# Reading a minibinder's interface with MraZ

A phenylalanine projects from a loop of the target, the transcriptional regulator MraZ from Bacteroidota, and side chains from the first and third helices of a 75-residue minibinder gather around it. Every structure and outcome described here is a computational prediction, and none comes from an experiment.

Target sequence: MNSLIGTYECKVDTKGRLMLPSSLKKQMLPTLEEGFVLKRSVFQPCLELYPMSQWNLLMDKMNGLNRFIKKNNDFIRKFSAGVRVIEVDTNGRLLIPKDLIGFAGIEKEIVVSSAINIVEIWNKDKYESVISDSEGFSELAEDVMGNDNDQ

Starting binder sequence: LFEFFKGVLRPRTLLRIIRIFREEAGAGGRSLTRAEYRAALQVMFHVLWSGDDTPARIRFIAREFVQRIREAQAQ

A model of the two together, with the target as the first chain:
Amino acid sequence: MNSLIGTYECKVDTKGRLMLPSSLKKQMLPTLEEGFVLKRSVFQPCLELYPMSQWNLLMDKMNGLNRFIKKNNDFIRKFSAGVRVIEVDTNGRLLIPKDLIGFAGIEKEIVVSSAINIVEIWNKDKYESVISDSEGFSELAEDVMGNDNDQ
Amino acid sequence: LFEFFKGVLRPRTLLRIIRIFREEAGAGGRSLTRAEYRAALQVMFHVLWSGDDTPARIRFIAREFVQRIREAQAQ
């Protein structure tokens, strides 16, 4: 899977429509016709856009997890909540559903940013504050790095 | 979120991700920032998704997320 690269400032109209940046549209061209999933991020206050083929591969992986383990089932439920299937037209235009606009605080000024194979759609001000948050996070970082104990 | 990854990734894989991410972020001995912590979780997610925990793959993913942080900070 080839990486999708780029961060772009974009605008959304009053109805929730946006045009994907032409550079990103070109990178995504092989997948435009297959449809997309748009969903809430579990990591941060943004939306995630997946080509349907990538979503299906991801769901196959998630469905292979042991569902009897509570934390696996909880993650899958949260990750899959509120998923919307959408179309991106041949010009790269898509409509953001109202509930997702509300979740991410989408306003006229947005950032469309991709890393690896996910396109993220953000309120511009939130993007700048969240992605560049340099506040020290020692307790949480230590939790991630915490007891390196295989037992 | 982290507890989920601790359960589904091998301990060796998790340690490898953390060490390589810290190298790419230039963290040295310091704590990760909040943005870096979230990026590290996203690296764990992408490794889980692909099933590829080789150092080269982890470093590629980590570099992409660190680059986004650095670009946002330069604005």

That phenylalanine is target F43, and it meets binder L1, F5, L41, Q42 and F45. Elsewhere, the binder's helix 4 lies across target A115 and I116, while the stretch leading into helix 3 follows the target loop from D133 to F137. Each trial makes one substitution in the binder and is compared with the running best, initially the starting design.

## Helix 4 and the approach to helix 3

Trial 1 makes E64H in helix 4, where the glutamate rests against target I116. The variant is predicted to bind far worse and is set aside. It has no reliable modelled placement on the target, so there are no contacts to explain the loss.

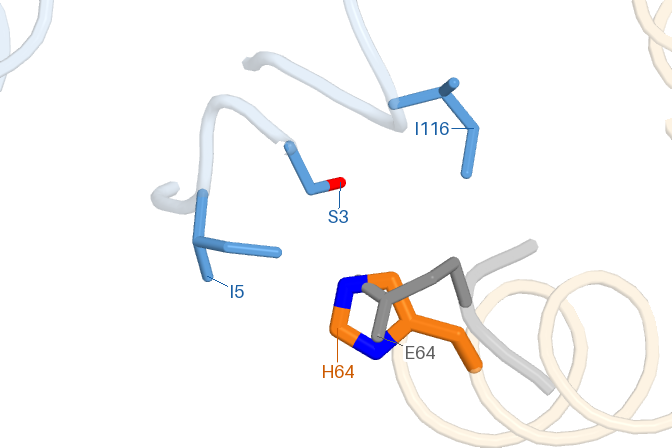
E64H is overlaid on the earlier design's pose near target S3, I5 and I116, with the old side chain gray, the new one orange and target residues blue. Here and below, any dashes link polar atoms that lie close in one sampled model; the text goes by what most predictions agree on, which may be fewer bonds.

Trial 2, S31P, changes a loop serine that touches target S138. The predicted effect is strongly negative, with no dependable bound arrangement, and serine stays. Proline restricts the backbone and lacks an amide hydrogen, so it may distort the loop where binder L32 forms a backbone hydrogen bond with target F137.

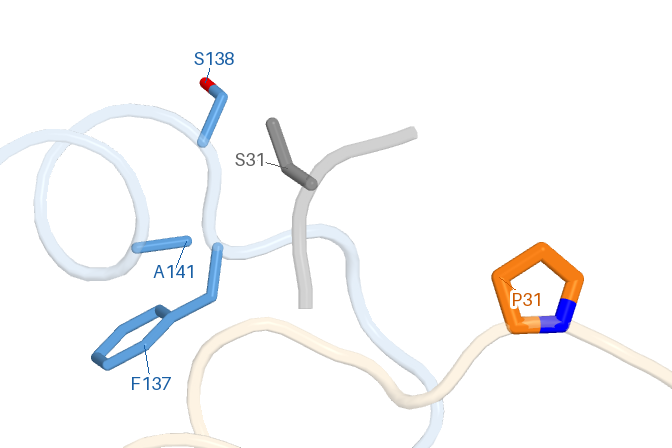
S31P is overlaid on the earlier design's pose beside target F137, S138 and A141.

In the same loop, trial 3 makes T33R. The threonine contacts target S134 and hydrogen-bonds to the backbone of target D133. The substitution is predicted to be neutral and is not kept. Arginine retains the S134 contact without the hydrogen bond, suggesting that this bond is dispensable, although contacts also shift elsewhere.

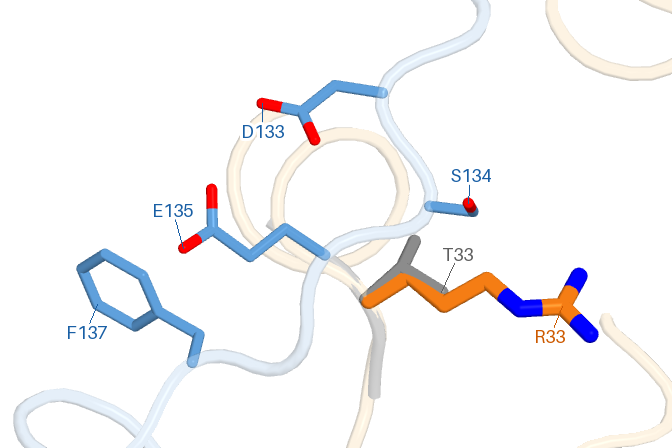
T33R is shown with target D133, S134, E135 and F137.

Trial 4 tests R34Y at the start of helix 3, where arginine lies against target D133 and F137 and shares a backbone hydrogen bond with target E135. Predicted binding is about the same, so arginine remains. Tyrosine keeps that bond and touches target E135, G136 and F137, while binder A35 loses its backbone bond to D133. A contact made through the backbone can plausibly accommodate quite different side chains.

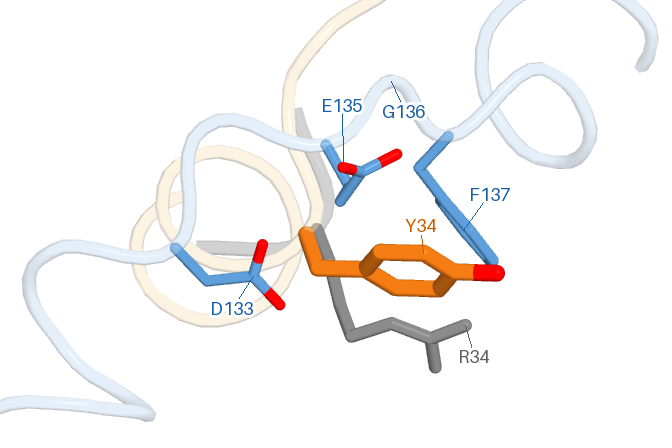
R34Y is shown with target D133, E135, G136 and F137.

## Around the flanks of the interface

Trial 5 makes E3G in helix 1, replacing a glutamate that only grazes target K71. The variant is predicted to bind better and becomes the running best. Glycine is just as marginal a partner for K71. Farther away, binder F65 gains contact with target I116, binder F60 loses it, and binder T33 gives up its hydrogen bond to target D133. The binder may settle slightly differently, but the local contacts do not explain the gain.

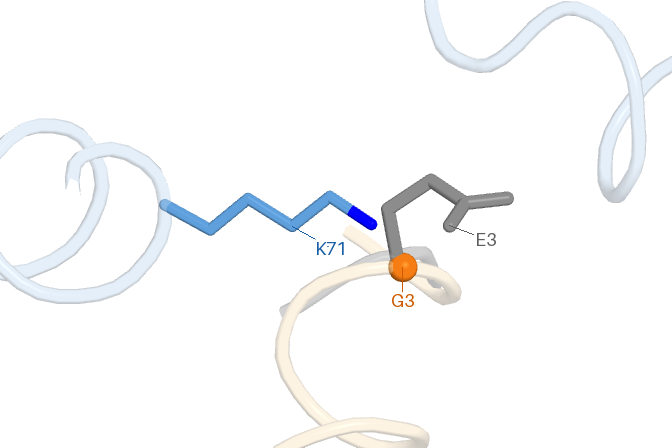
E3G is shown beside target K71.

Trial 6 applies E64H to the design carrying G3, in which the glutamate still leans on target I116. The substitution is computed to be highly favorable and is carried forward. Histidine contacts target S114, A115 and I116 and hydrogen-bonds to the S114 backbone, while binder H46 loses contact with target I118. A ring that offers both a flat face and hydrogen bonding seems suited to this strand. Yet the same substitution fares far worse in trial 1, where the sequence differs only at position 3. The contacts do not explain this dependence, which warns against assuming that a result transfers between backgrounds.

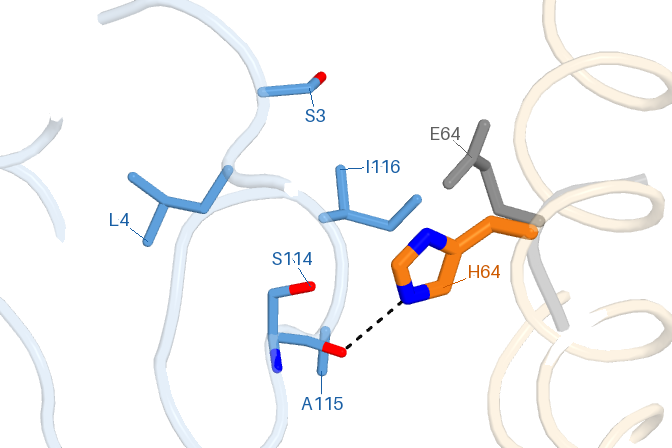
E64H is shown with target S3, L4, S114, A115 and I116.

Trial 7 moves to helix 2 with L15R, at a leucine touching target V144. The predicted effect is negligible, and leucine is retained. Arginine only brushes target D148 and Q151, but binder I18 picks up target M145, which may offset the lost hydrophobic contact.

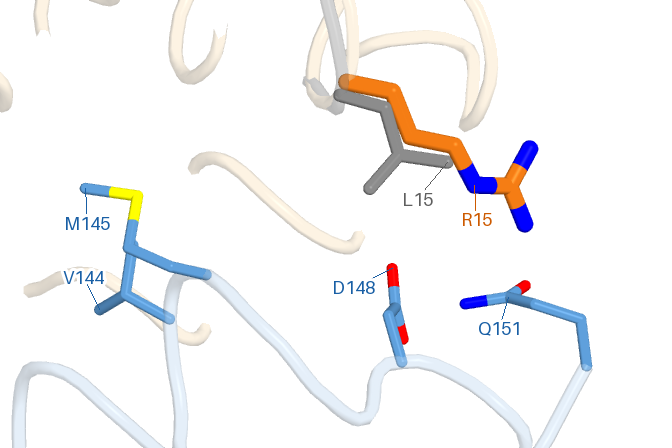
L15R is shown with target V144, M145, D148 and Q151.

Trial 8 makes S31P in the running best, where the serine now has only glancing contact with target F137. The variant is predicted to bind far worse and is dropped. Again the binder cannot be placed with confidence. A similar result in both backgrounds, even where serine touches so little, points toward a problem with backbone shape.

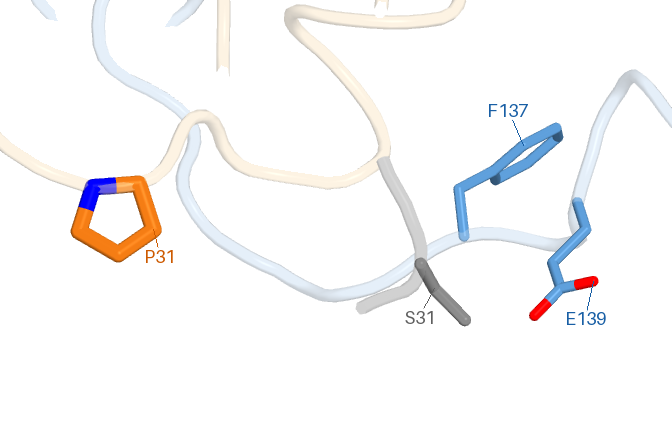
S31P is overlaid on the earlier design's pose near target F137 and E139.

## Along helices 3 and 4

Trial 9 makes W49L in helix 3. The tryptophan spans target Y50, Q54, L58, N117 and I118, linking a helix to neighboring strands. The substitution is predicted to be deleterious and is not adopted. Leucine reaches only target L58. Although hydrophobic, it is probably too small to cover the surface that the indole ring occupies.

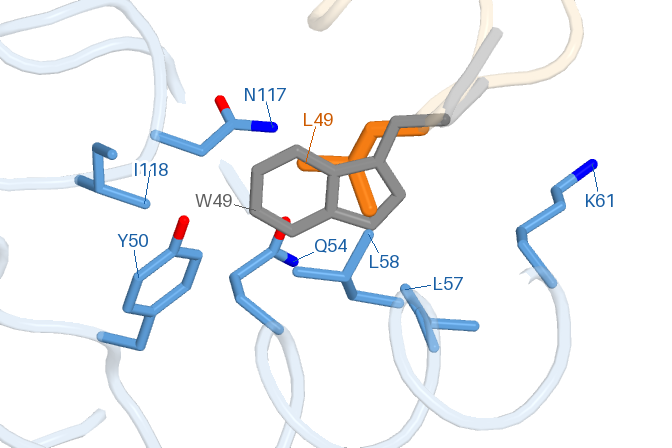
W49L is shown among target Y50, Q54, L58, N117 and I118.

Trial 10, Q42N, shortens a helix 3 glutamine that sits against target F43 and hydrogen-bonds to target Q44 and E120. Predicted binding hardly changes, and glutamine stays. Asparagine barely reaches any of these partners, so the hydrogen bonds seem to bring little net benefit. This is plausible because polar groups must give up bonds to water in order to pair with each other.

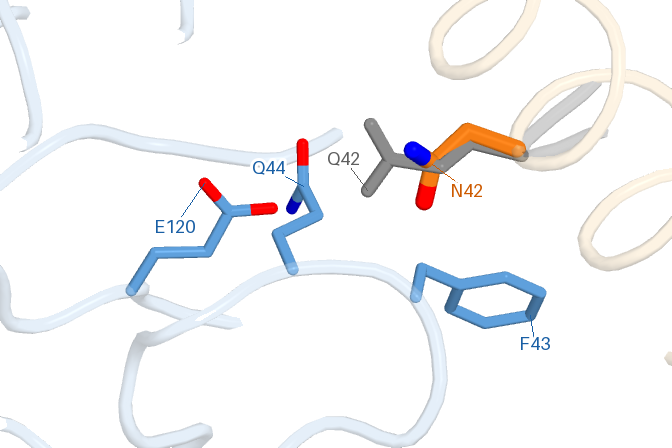
Q42N is shown with target F43, Q44 and E120.

Trial 11 makes W49N, putting a small amide in place of the ring that covers target Y50, Q54, L58, N117 and I118. The predicted effect is negative, so tryptophan remains. Like leucine, asparagine retains only target L58. Since polar and nonpolar replacements lose the same contacts, reduced reach is the likelier cause than polarity.

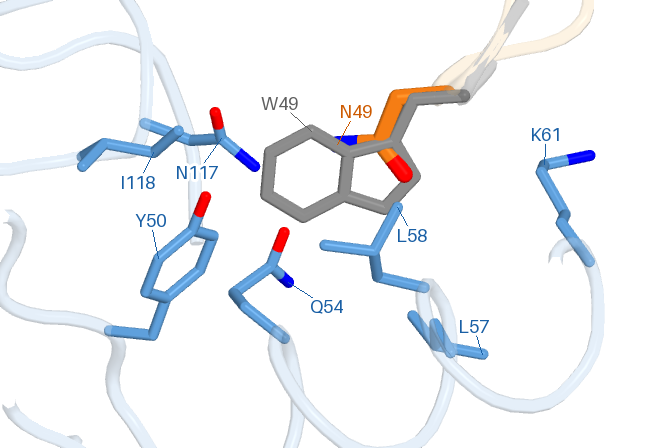
W49N is shown among target Y50, Q54, L58, N117 and I118.

Trial 12 introduces a charge with Q42K, at the glutamine that engages target F43, Q44 and E120. This is computed to be very unfavorable and is discarded. No trustworthy complex emerges, even though acidic E120 might look like a partner for lysine. Because asparagine is tolerated, lost hydrogen bonds are unlikely to be the whole reason. Lysine may be too long, or its charge may be costly where binder R68 already pairs with E120.

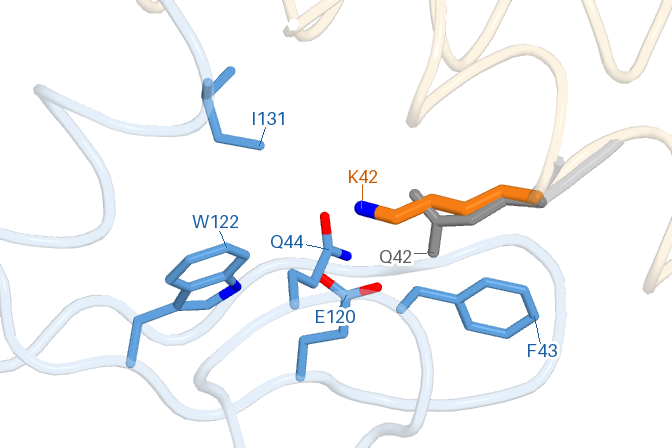
Q42K is overlaid on the earlier design's pose among target F43, Q44, E120, W122 and I131.

In trial 13, F65W enlarges a helix 4 ring that lies on target A115 and I116. The variant is predicted to bind much worse, and phenylalanine is kept. The modelled placement is too uncertain to show new contacts, but the larger ring may not fit between the helix and the target.

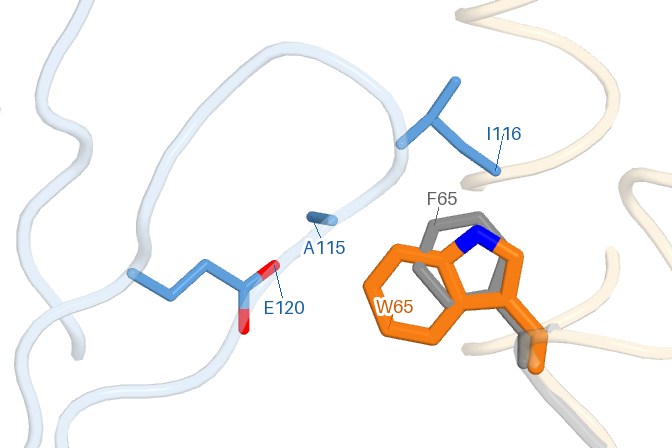
F65W is overlaid on the earlier design's pose near target A115, I116 and E120.

Trial 14 makes Y37M in helix 3, where tyrosine meets target F137. The substitution is predicted to be neutral and is not carried forward. Methionine maintains that contact, binder I18 gains target M145, and binder T33 recovers its hydrogen bond to target D133. A flexible hydrophobic side chain apparently serves here about as well as a ring.

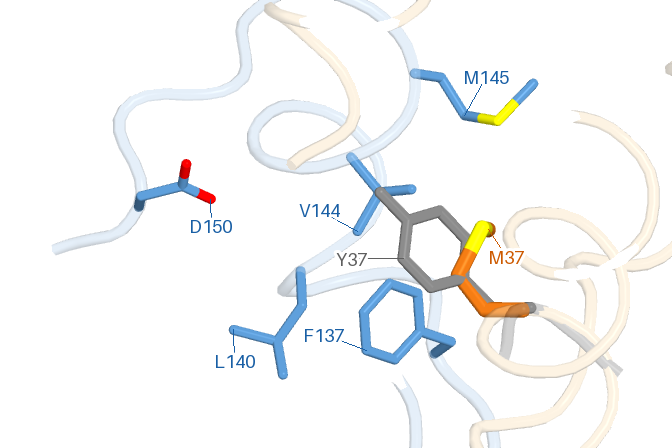
Y37M is shown with target F137, L140, V144 and M145.

## The far end of helix 3 and the ends of helix 4

Trial 15 makes L48W in helix 3, at a leucine that scarcely reaches target K61 and M62. The predicted effect is positive, and this variant becomes the running best. Tryptophan lies against target L58, K61, M62 and L65, with a backbone hydrogen bond to K61. Its broad ring probably covers nonpolar surface that leucine leaves open, which could include the hydrocarbon part of the lysine.

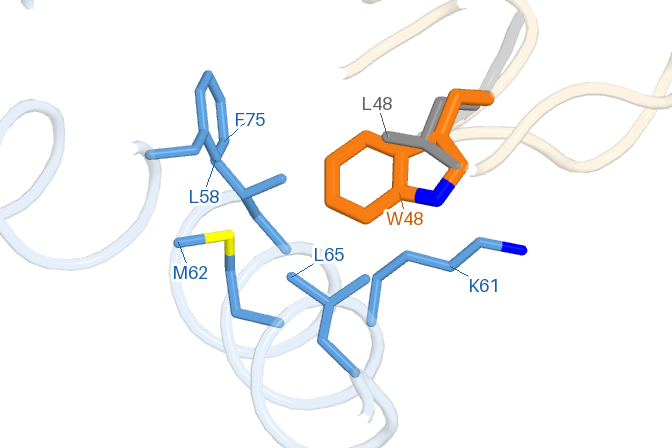
L48W is shown with target L58, K61, M62, L65 and F75.

Trial 16, R57K, alters a helix 4 arginine in faint contact with target S3 and I116. The variant is predicted to bind about equally well, leaving the running best unchanged. Lysine has no persistent target partner, consistent with a peripheral position where either basic residue will do.

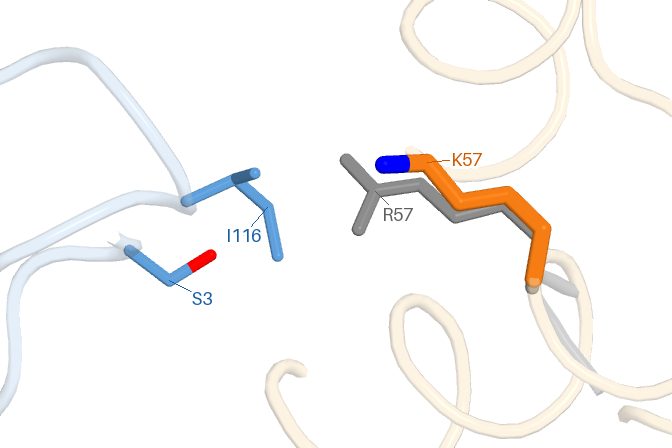
R57K is shown near target S3 and I116.

Farther along helix 4, trial 17 makes I69W at an isoleucine that just brushes target I131. The substitution is computed to be unfavorable and is not kept. Tryptophan contacts target I131 and S132, but binder A35 loses both its packing and its backbone hydrogen bond with target D133. Binder R38 also trades target V130 for Q44. The added bulk may push the start of helix 3 away from its partners, costing more than the new contacts supply.

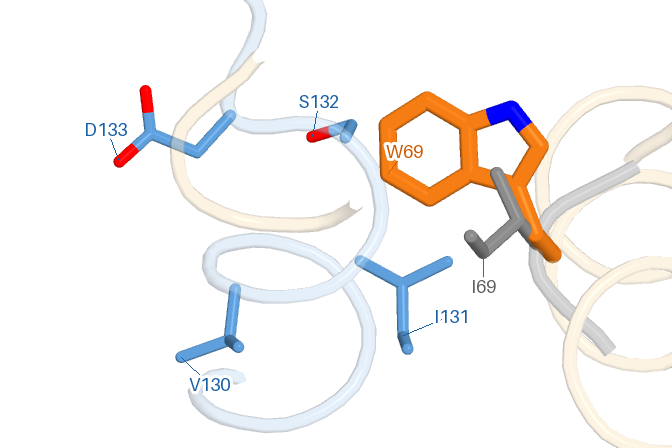
I69W is shown with target V130, I131, S132 and D133.

Trial 18 makes W48E, replacing the tryptophan that covers target L58, K61, M62 and L65. The substitution is predicted to be strongly deleterious, so tryptophan stays. There is no credible bound model to inspect. With tryptophan ahead of leucine and glutamate far behind tryptophan, this patch seems to favor nonpolar bulk over an acid, despite the nearby positive charge of target K61.

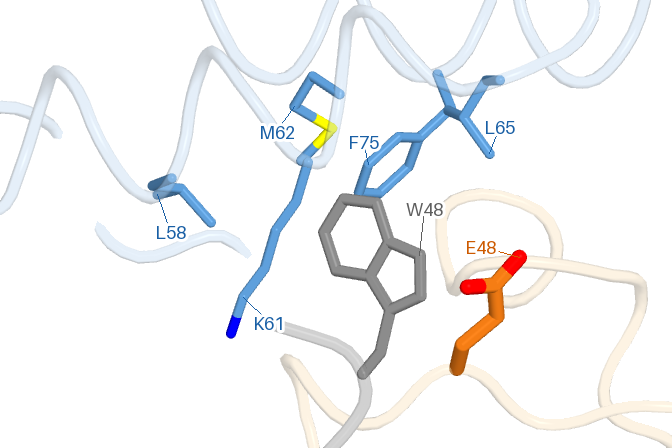
W48E is overlaid on the earlier design's pose among target L58, K61, M62, L65 and F75.

## The interface as a whole

The best design in the series carries E3G, L48W and E64H. It is predicted to bind far better than the starting design, and its interface is modelled with confidence.

Final binder sequence: LFGFFKGVLRPRTLLRIIRIFREEAGAGGRSLTRAEYRAALQVMFHVWWSGDDTPARIRFIARHFVQRIREAQAQ

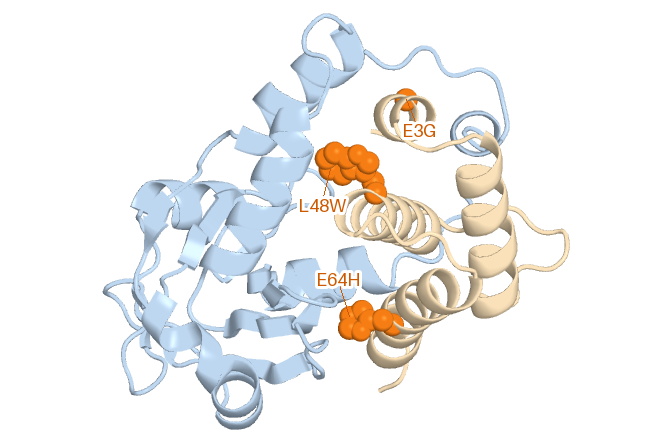
The final complex is shown with the target pale blue, the binder pale orange, and the side chains that differ from the start as orange spheres.

The predictions favor broad aromatic coverage from helix 3. Binder W48 covers the target patch formed by L58, K61, M62 and L65, and binder W49 reaches from L58 across to target Y50 and I118. The smaller side chains tried at both positions rank lower. Binder L1, F5, L41 and F45 supply hydrophobic contacts around target F43, and binder R68 forms a salt bridge with target E120, although no trial tests these residues.

Against target S114 to I116, the predictions favor phenylalanine at binder position 65 and histidine at 64, the latter only in the background with glycine at position 3. Binder position 42 accepts either neutral amide, position 37 accepts tyrosine or methionine, and positions 15, 33, 34 and 57 tolerate the alternatives tried.

The binder changes that the predictions disfavor are proline at 31, lysine at 42, glutamate at 48, leucine or asparagine at 49, and tryptophan at 65 or 69. Added bulk appears to help where it covers open nonpolar surface and leaves the backbone pairing with the target's D133 to F137 loop intact.